# Interface chemistry of an antibody Fv against a SUEL-type lectin domain

The target was a SUEL-type lectin domain-containing protein from Poeciliinae.

Target sequence: SSPTIRSVVACEESMAGLVCAENEPITVISATYGRSDQTTCSNGIPDDQTKNTDCAMKTNLVVQRIRRCEGQFLCPVFVSSSVFGDPCVGTYKYLEVKYICECE

Starting Fv, numbered sequentially along its heavy (H:) and light (L:) chains: VH: QVQLKQSDAELVKPGASVKISCKASGYNALGQELHWVKQKPEQGLDWIGYIIILVDFVKYNEKFKDKVTLTADKSSSTASMHLNSLTSEDSAVYFCKRPEGEYYYWGQGTTLTVSS VL: DILMTQSHKFMSTSVGDRVSITCKASQDIKDDLAWYQQKPGRSPKVLIYSASNLQTGVPDRFTGSGSGTDFTLTISNVQSEDLTDYFCQQDYSFPETFGVGTKLELK

Predicted complex (target, then binder):
Amino acid sequence: SSPTIRSVVACEESMAGLVCAENEPITVISATYGRSDQTTCSNGIPDDQTKNTDCAMKTNLVVQRIRRCEGQFLCPVFVSSSVFGDPCVGTYKYLEVKYICECE
Amino acid sequence: QVQLKQSDAELVKPGASVKISCKASGYNALGQELHWVKQKPEQGLDWIGYIIILVDFVKYNEKFKDKVTLTADKSSSTASMHLNSLTSEDSAVYFCKRPEGEYYYWGQGTTLTVSS
Amino acid sequence: DILMTQSHKFMSTSVGDRVSITCKASQDIKDDLAWYQQKPGRSPKVLIYSASNLQTGVPDRFTGSGSGTDFTLTISNVQSEDLTDYFCQQDYSFPETFGVGTKLELK
Repeated sequence: SSPTIRSVVACEESMAGLVCAENEPITVISATYGRSDQTTCSNGIPDDQTKNTDCAMKTNLVVQRIRRCEGQFLCPVFVSSSVFGDPCVGTYKYLEVKYICECE
Repeated sequence: QVQLKQSDAELVKPGASVKISCKASGYNALGQELHWVKQKPEQGLDWIGYIIILVDFVKYNEKFKDKVTLTADKSSSTASMHLNSLTSEDSAVYFCKRPEGEYYYWGQGTTLTVSS
Repeated sequence: DILMTQSHKFMSTSVGDRVSITCKASQDIKDDLAWYQQKPGRSPKVLIYSASNLQTGVPDRFTGSGSGTDFTLTISNVQSEDLTDYFCQQDYSFPETFGVGTKLELK
């Protein structure tokens, strides 16, 4: 059977954490930094910063930073446009990572 | 603007311990990876490890795990590298740096001289 | 650990020339390679990230090429300030590793 896909979402200027059991290393399925809906990471954020939902990218920097989590059991990642680049200036962004914990 | 300010050069005796510090300034400096690198003229550069000050998370190069301890002080935005049981092989310039990408920042370097 | 090999420790050139510095990785590192310039007594300065992307503020006479295991830094129209040290670094997997460097000298 297929392992369960895990998902983590972390807002701008916060830490994302990928976590697996010690004998089940992380394998990354996808990582996206931007905004694809108006409600995720929207609490306390002005409406003009959440209305652009066509703001999602898988840049080389996003892929490079998250792929380094592969093989690890615990991987903290700081979410910031200064780390990933800014796909849409003026939009409040978040990171979404899908991964599995899988014994080799 | 991000800046990395390292402590002054050190001259120490074999067998002693030393602390080299790196103060990170600028927006969001506490959450980013702060890496340490050793440079000897004839042996090139060695990656030592990194720390994330905000969460006190450390990852070491196995080569240095018995020599180096990385610590953080969140209130002063300062990371420190502690080197123990110093020998002449530890004489080098040590740099702190932020992660690769569009904006790279390296500290000015701290020269450690271990002399009998 | 991934070994990064720069085959020439020294290379001679003249102002105005075109020179290429090579770096080989011991395994496939995709595009996860950076090129640095370092002047004596100074901190390293990144020139190229992700194999081919020019860092902001770096002159466009510097170009990076290659992927996988074979990478090249090319300096066109070499200037006198370019006569210094260059090294590569992989950020594909931990531990990060560096080439030992190539010193560019006046012929």

All structures and effects on binding described here were computed rather than measured.

## Charged and polar contacts with the target's helices

The first mutant, H:Glu33Gln/L:Asp32Ser/L:Ser50Thr, ranked far worse than the starting design. Originally, H:Glu33 formed a salt bridge with target Arg68 and L:Asp32 with target Arg67, while L:Ser50 hydrogen-bonded to target Gln64. The mutant could not be placed reliably on the target. Removing negative charge opposite the arginines was a plausible cause, although no edit was tested alone.

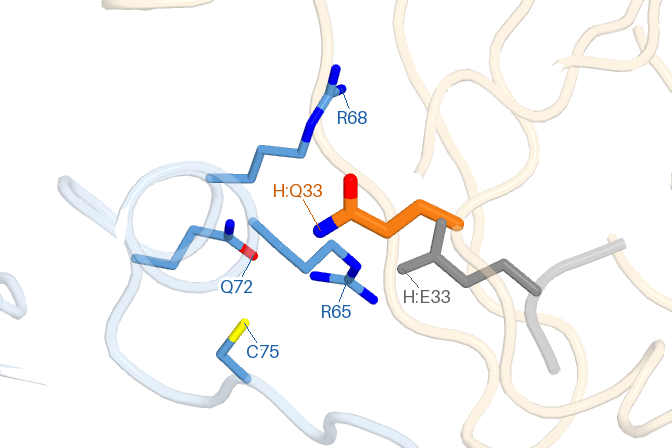
H:Glu33Gln with target Arg65, Arg68 and Gln72; close-ups show the old side chain in gray, the new one in orange and target residues in blue. Each close-up shows one of several predicted models, with close polar atoms joined by dashes; a bond that most other predictions lack is treated as absent in the text.

H:Gln32Phe/H:Phe57Lys was predicted to impair binding severely. H:Gln32 had rested against target Phe78 and Val83 and hydrogen-bonded to Ser82, and H:Phe57 had covered target Leu74 and Pro76. No dependable structure emerged, but phenylalanine cannot supply that hydrogen bond, and lysine is probably a poor partner for the nonpolar patch.

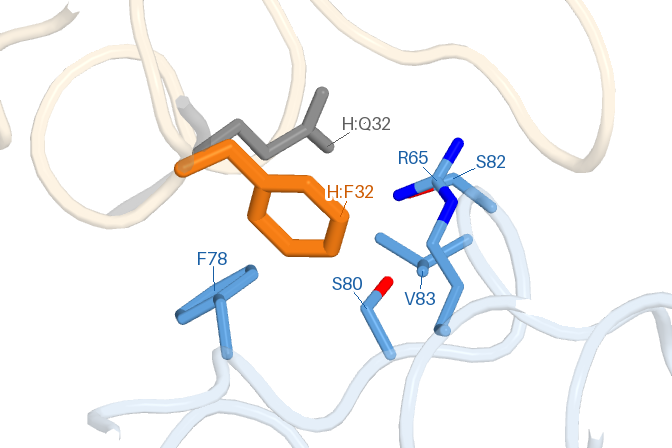
H:Gln32Phe, laid onto the earlier design's pose, near target Phe78, Ser82 and Val83.

Predicted binding was also greatly reduced for H:Glu33Gln/H:Glu100Ile/H:Glu102Phe. In the starting design, H:Glu100 made a backbone hydrogen bond with target Arg65, and H:Glu102 only grazed target Leu61 and Gly85. The new contacts were uncertain. The charge that paired H:Glu33 with target Arg68 had again been removed, making it a shared suspect, though the hydrophobic replacements may also have contributed.

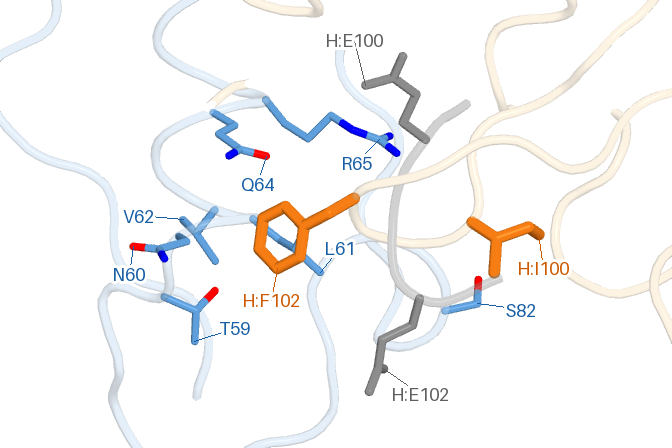
H:Glu100Ile/H:Glu102Phe, laid onto the earlier design's pose, near target Leu61, Arg65 and Ser82.

H:Val55Ile/H:Glu100Asp/L:Asp91Glu ranked better and became the running best. The larger H:Ile55 kept valine's contact with target Met15 and also reached Pro76. H:Asp100 lost the backbone bond to target Arg65 and merely brushed Ser82, while L:Glu91 exchanged a salt bridge with target Arg68 for a hydrogen bond to Gln64. All three edits preserved charge, and the added packing or the new hydrogen bond may have outweighed the losses.

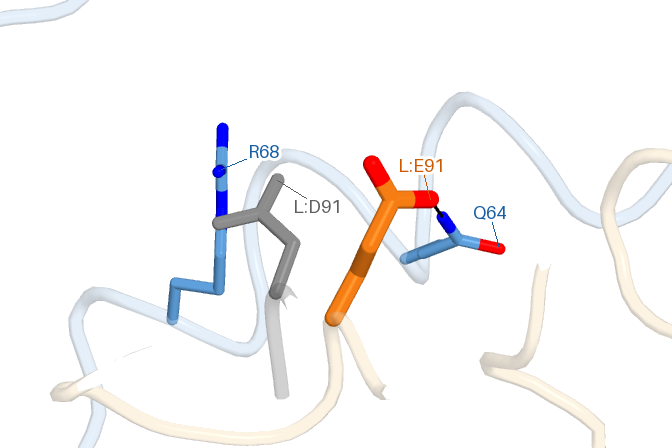
L:Asp91Glu with target Gln64 and Arg68.

Against this new running best, H:His35Asp/H:Gly101Gln/L:Tyr92Gln was predicted to bind more weakly. H:Asp35 gained a salt bridge with target Arg68, which histidine had scarcely reached. However, H:Gln101 lost glycine's main-chain hydrogen bond to the backbone of target Ser82, and L:Gln92 lost tyrosine's packing against target Arg67. The Fv shifted, giving up contacts with target Glu13, Phe78 and Ser80. An extra charge pair apparently could not compensate.

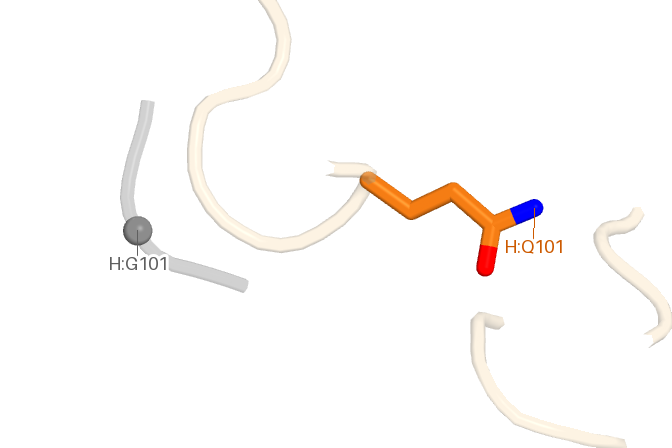
H:Gly101Gln, with the old binder laid onto the new pose and no target residue close enough to be drawn.

## The CDR1 loops and neighbouring contacts

H:Asn28Met/H:Gly31Val ranked worse than the running best. Both new side chains lay against target Phe78, which H:Gly31 had only skimmed. Yet methionine lacked asparagine's hydrogen bond to target Ser80, and the bond from H:Gln32 to target Ser82 also disappeared. This suggested that nonpolar contact was a poor exchange for bonds to the serines beside Phe78.

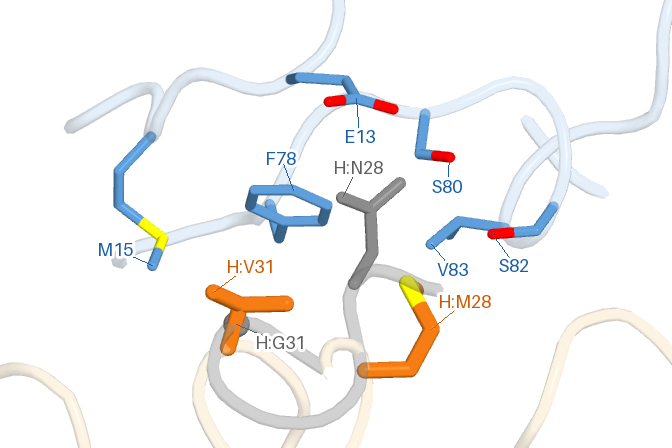
H:Asn28Met/H:Gly31Val near target Phe78, Ser80 and Ser82.

With L:Asp32His/L:Tyr49Pro, predicted binding was reduced. L:His32 lay against target Arg67 and hydrogen-bonded to Glu70, replacing aspartate's salt bridge to Arg67 and contact with Gln64. Neither residue at framework position L:49 touched the target consistently. The Fv moved, gaining hydrogen bonds from H:Glu102 to target Asn60 and Gln64 but losing those from CDR-H1 to target Glu13, Ser80 and Ser82. Either the missing charge or proline's constraint on the backbone could have been responsible.

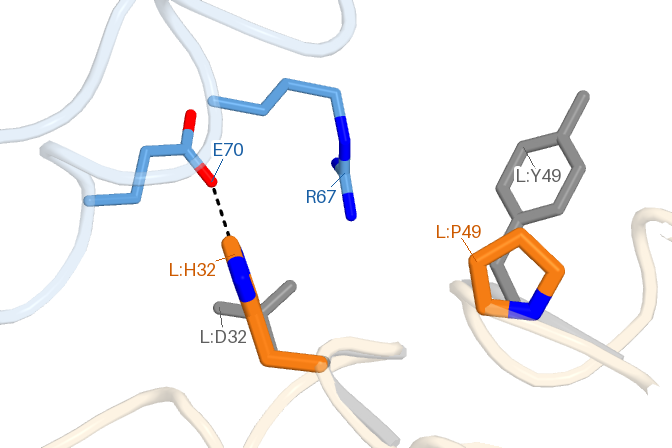
L:Asp32His/L:Tyr49Pro with target Arg67 and Glu70, the old binder laid onto the new pose.

H:Tyr27Arg/H:Glu102Gly was predicted to improve binding, and both edits were carried forward. H:Arg27 formed a salt bridge with target Glu13 where tyrosine had made a hydrogen bond. Nearby, H:Asn28 switched its hydrogen bond from target Ser80 to Glu13, and H:Gln32 settled against target Phe78. H:Gly102 gave up packing on target Leu61, retaining only faint contact there and with Arg65. The gain may have come from the new charge pair, from removing an unpaired carboxylate, or from both.

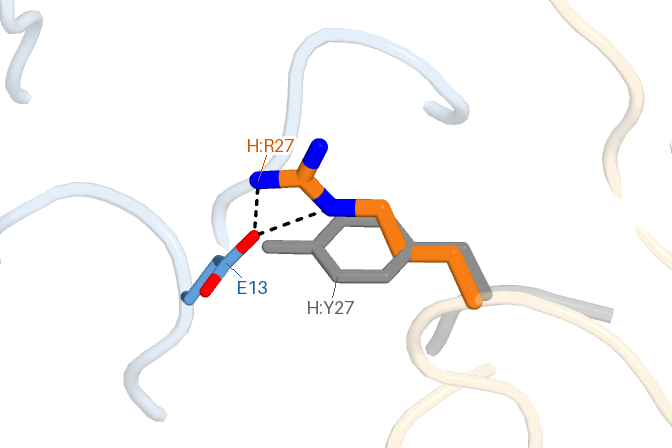
H:Tyr27Arg with target Glu13.

L:Ser52Thr/L:Phe94Tyr left predicted binding essentially unchanged, so the running best stood. Position L:52 had no lasting target contact before or after, and L:Tyr94 leaned on target Arg68 as phenylalanine had. The ring seemed to provide that contact, with little added by the hydroxyl.

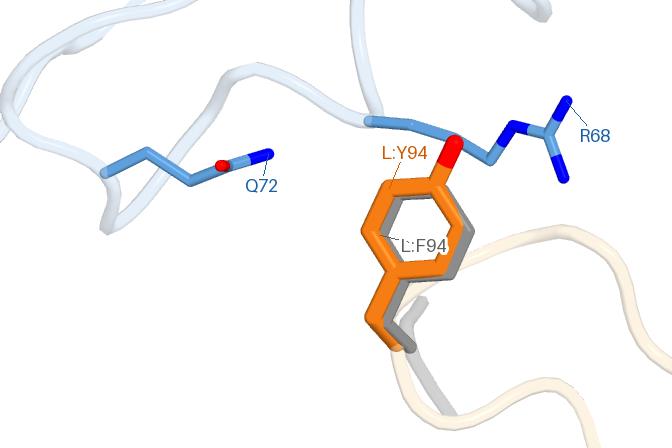
L:Phe94Tyr with target Arg68 and Gln72.

H:Asn28Arg/L:Ser50Asn/L:Glu91Val was predicted to bind more weakly. H:Arg28 formed a salt bridge with target Glu13, but H:Arg27 lost its own, so the pairing merely moved. L:Asn50 preserved serine's hydrogen bond to target Gln64. L:Val91 could only rest against that glutamine, whereas L:Glu91 in the running best had hydrogen-bonded to it and paired with target Arg65. Losing these polar interactions was a likely cost.

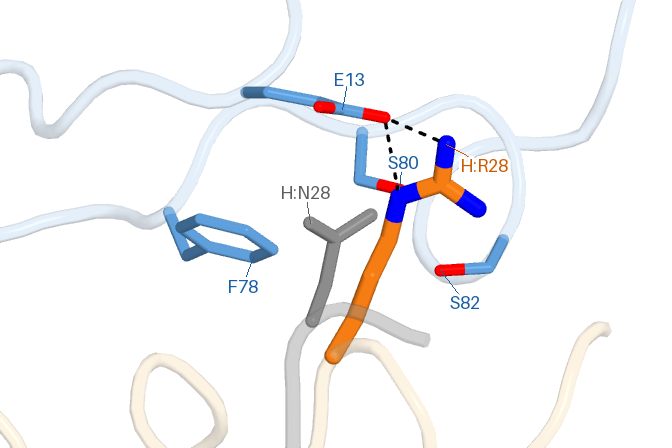
H:Asn28Arg near target Glu13, Phe78 and Ser80.

## The surface from target Leu74 to Phe84

H:Gly31Pro/H:Gln32Arg ranked far worse. H:Gly31 had sat at the fringe of target Met15 and Phe78, and H:Gln32 had spanned target Phe78 and Ser82. The mutant's placement was too uncertain to show what replaced these contacts. Proline may have distorted the loop, or arginine may have brought excess length and positive charge to an already arginine-rich face.

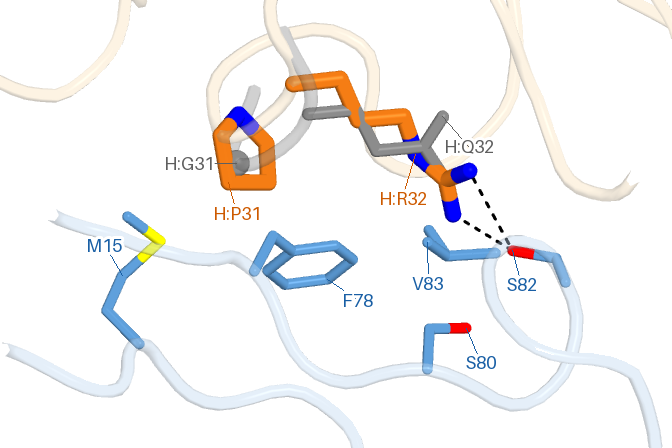
H:Gly31Pro/H:Gln32Arg near target Met15, Phe78 and Ser82.

For H:Gln32Asn/H:Ile55Met/L:Tyr92Glu, predicted binding was sharply reduced. One methylene shorter than glutamine, H:Asn32 lost the hydrogen bond to target Ser82 and hardly reached Phe78, while H:Asn28 turned from target Glu13 to Ser80 and Ser82. H:Met55 touched target Met15 as well as Pro76. L:Glu92 replaced aromatic packing with a salt bridge to target Arg67, but the like-charged L:Lys30 now lay close to that arginine. The shortened reach and this repulsion offered possible explanations.

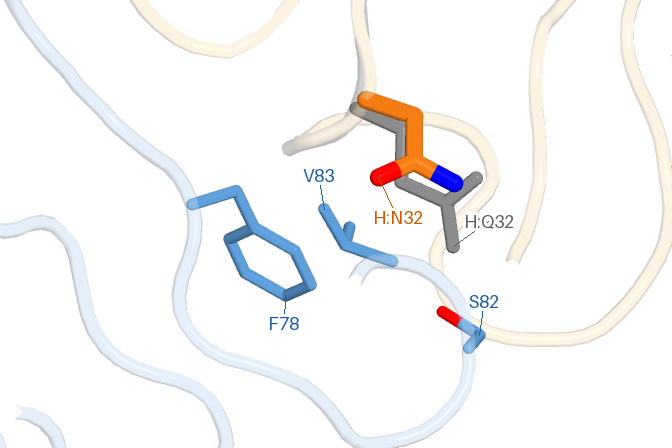
H:Gln32Asn with target Phe78, Ser82 and Val83.

H:Gln32Trp/H:Phe57Leu was predicted to bind far more weakly and yielded no trustworthy arrangement of the complex. Tryptophan may have been too bulky for glutamine's place between target Phe78 and Ser82, and leucine offered less surface than phenylalanine for covering target Leu74 and Pro76. Their effects could not be separated.

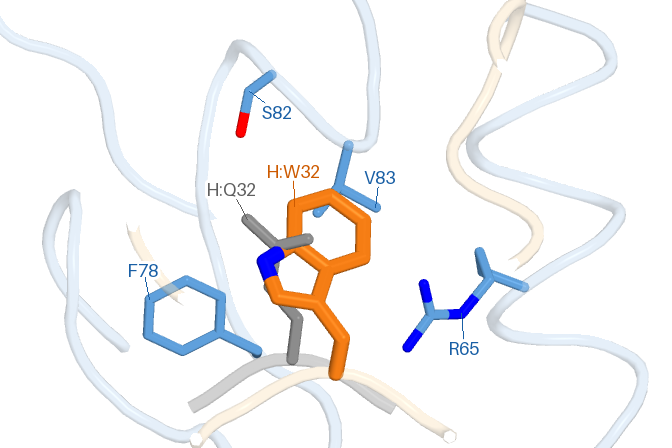
H:Gln32Trp near target Arg65, Phe78, Ser82 and Val83.

H:Arg27Tyr/H:Gln32His/H:Gly101Ala was predicted to bind more tightly and became the running best. H:His32 retained glutamine's hydrogen bond to target Ser82 and contact with Phe78, and also fitted against Ser82 and Val83. H:Ala101 kept the backbone bond to target Ser82 while gaining contact with Phe84. Elsewhere, H:Ile55 regained target Met15 and H:Pro99 made a backbone bond with target Arg65, although H:Tyr104 lost its contacts with target Arg65 and Arg68. The restored H:Tyr27 had no stable target contact, so the salt bridge to Glu13 was dispensable in this setting. Closer packing that preserved the bonds to Ser82 probably accounted for the gain.

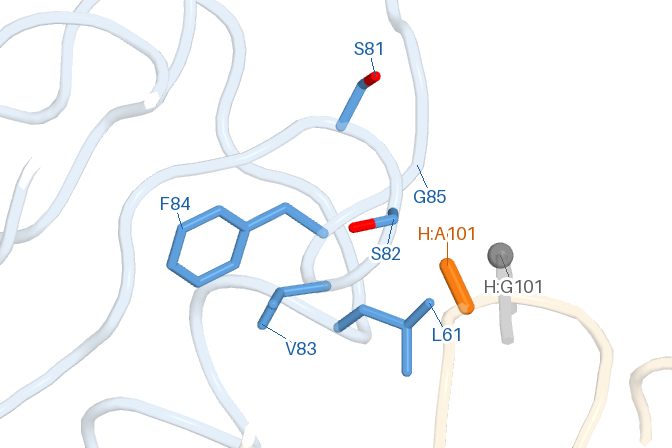
H:Gly101Ala near target Leu61, Ser82 and Phe84.

H:Ile52Leu/H:Asp100Gln/H:Ala101Arg ranked far worse than this running best. H:Ile52 had nestled against target Met15 and Pro76, H:Asp100 had made only glancing contacts, and H:Ala101 had sat directly against the target backbone. With no reliable model of the mutant, crowding by arginine was a reasonable guess, though altered branching at H:52 or the lost negative charge might also have mattered.

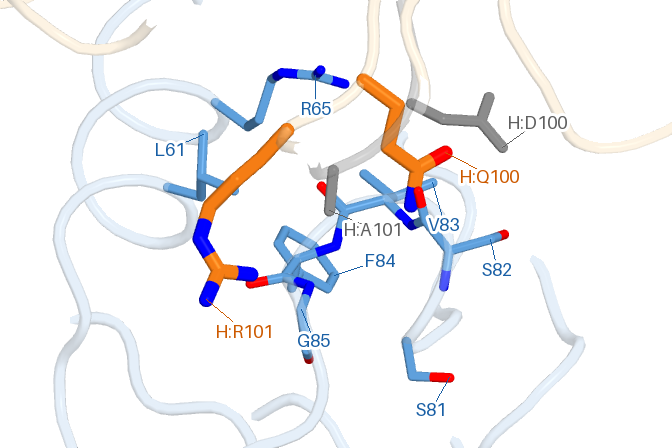
H:Asp100Gln/H:Ala101Arg, laid onto the earlier design's pose, near target Arg65, Ser82 and Phe84.

H:Phe57Leu/H:Asp100Phe/L:Tyr92Phe was predicted to impair binding greatly. H:Phe100 gained packing against target Arg65, Arg68 and Val83, and L:Phe92 maintained the contact with target Arg67. However, H:Leu57 held target Pro76 without reaching Leu74. Its neighbours also withdrew, H:Ile55 from target Met15 and H:Lys59 from its hydrogen bond to target Gln72. A loosened CDR-H2, or the removal of an acid near the target's arginines, may have outweighed the new packing.

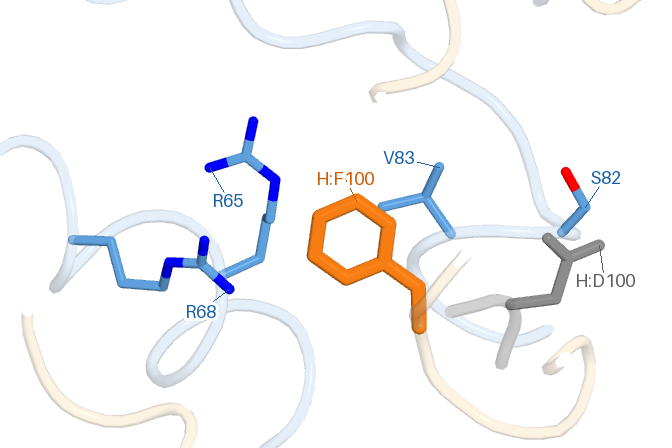
H:Asp100Phe near target Arg65, Arg68, Ser82 and Val83.

## The interface as a whole

The best design overall carried H:Gln32His/H:Val55Ile/H:Glu100Asp/H:Gly101Ala/H:Glu102Gly/L:Asp91Glu and ranked far better than the start.

Final sequence: VH: QVQLKQSDAELVKPGASVKISCKASGYNALGHELHWVKQKPEQGLDWIGYIIILIDFVKYNEKFKDKVTLTADKSSSTASMHLNSLTSEDSAVYFCKRPDAGYYYWGQGTTLTVSS VL: DILMTQSHKFMSTSVGDRVSITCKASQDIKDDLAWYQQKPGRSPKVLIYSASNLQTGVPDRFTGSGSGTDFTLTISNVQSEDLTDYFCQQEYSFPETFGVGTKLELK

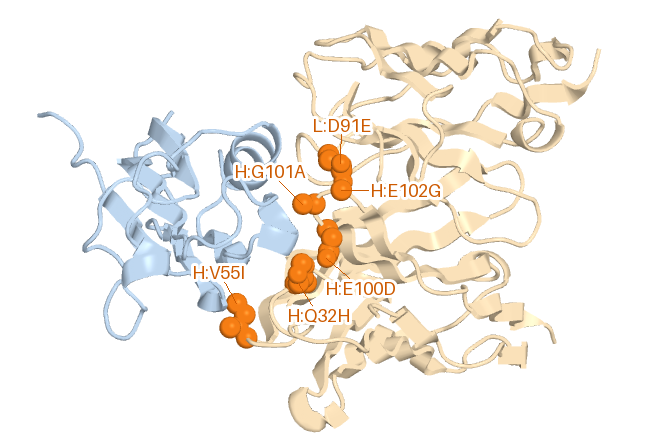
The final complex, with the target in pale blue, the binder in pale orange and side chains that differ from the start as orange spheres.

Because edits came in groups, preferences at single positions remained inferences. Along the target's basic helix, the predictions favored acids accompanied by aromatic rings: H:Glu33, L:Glu96 and phenylalanine or tyrosine at L:94 for target Arg68, and L:Asp32 with L:Tyr92 for target Arg67. Target Gln64 took hydrogen bonds from L:Ser50 and L:Glu91. Over target Met15, Leu74 and Pro76, the favored cover was hydrophobic, formed by H:Ile52, H:Leu54, H:Ile55 and H:Phe57. Around target Ser82, the predictions preferred a medium-sized hydrogen-bonding residue at H:32, histidine or glutamine, and a small one at H:101, alanine or glycine, that let the backbones meet.

The predictions disfavored mutants that neutralized H:Glu33, L:Asp32 or L:Glu91, removed the ring at H:57, shortened or greatly enlarged H:32, or placed a long side chain at H:101. New salt bridges or packing elsewhere did not make up for such changes.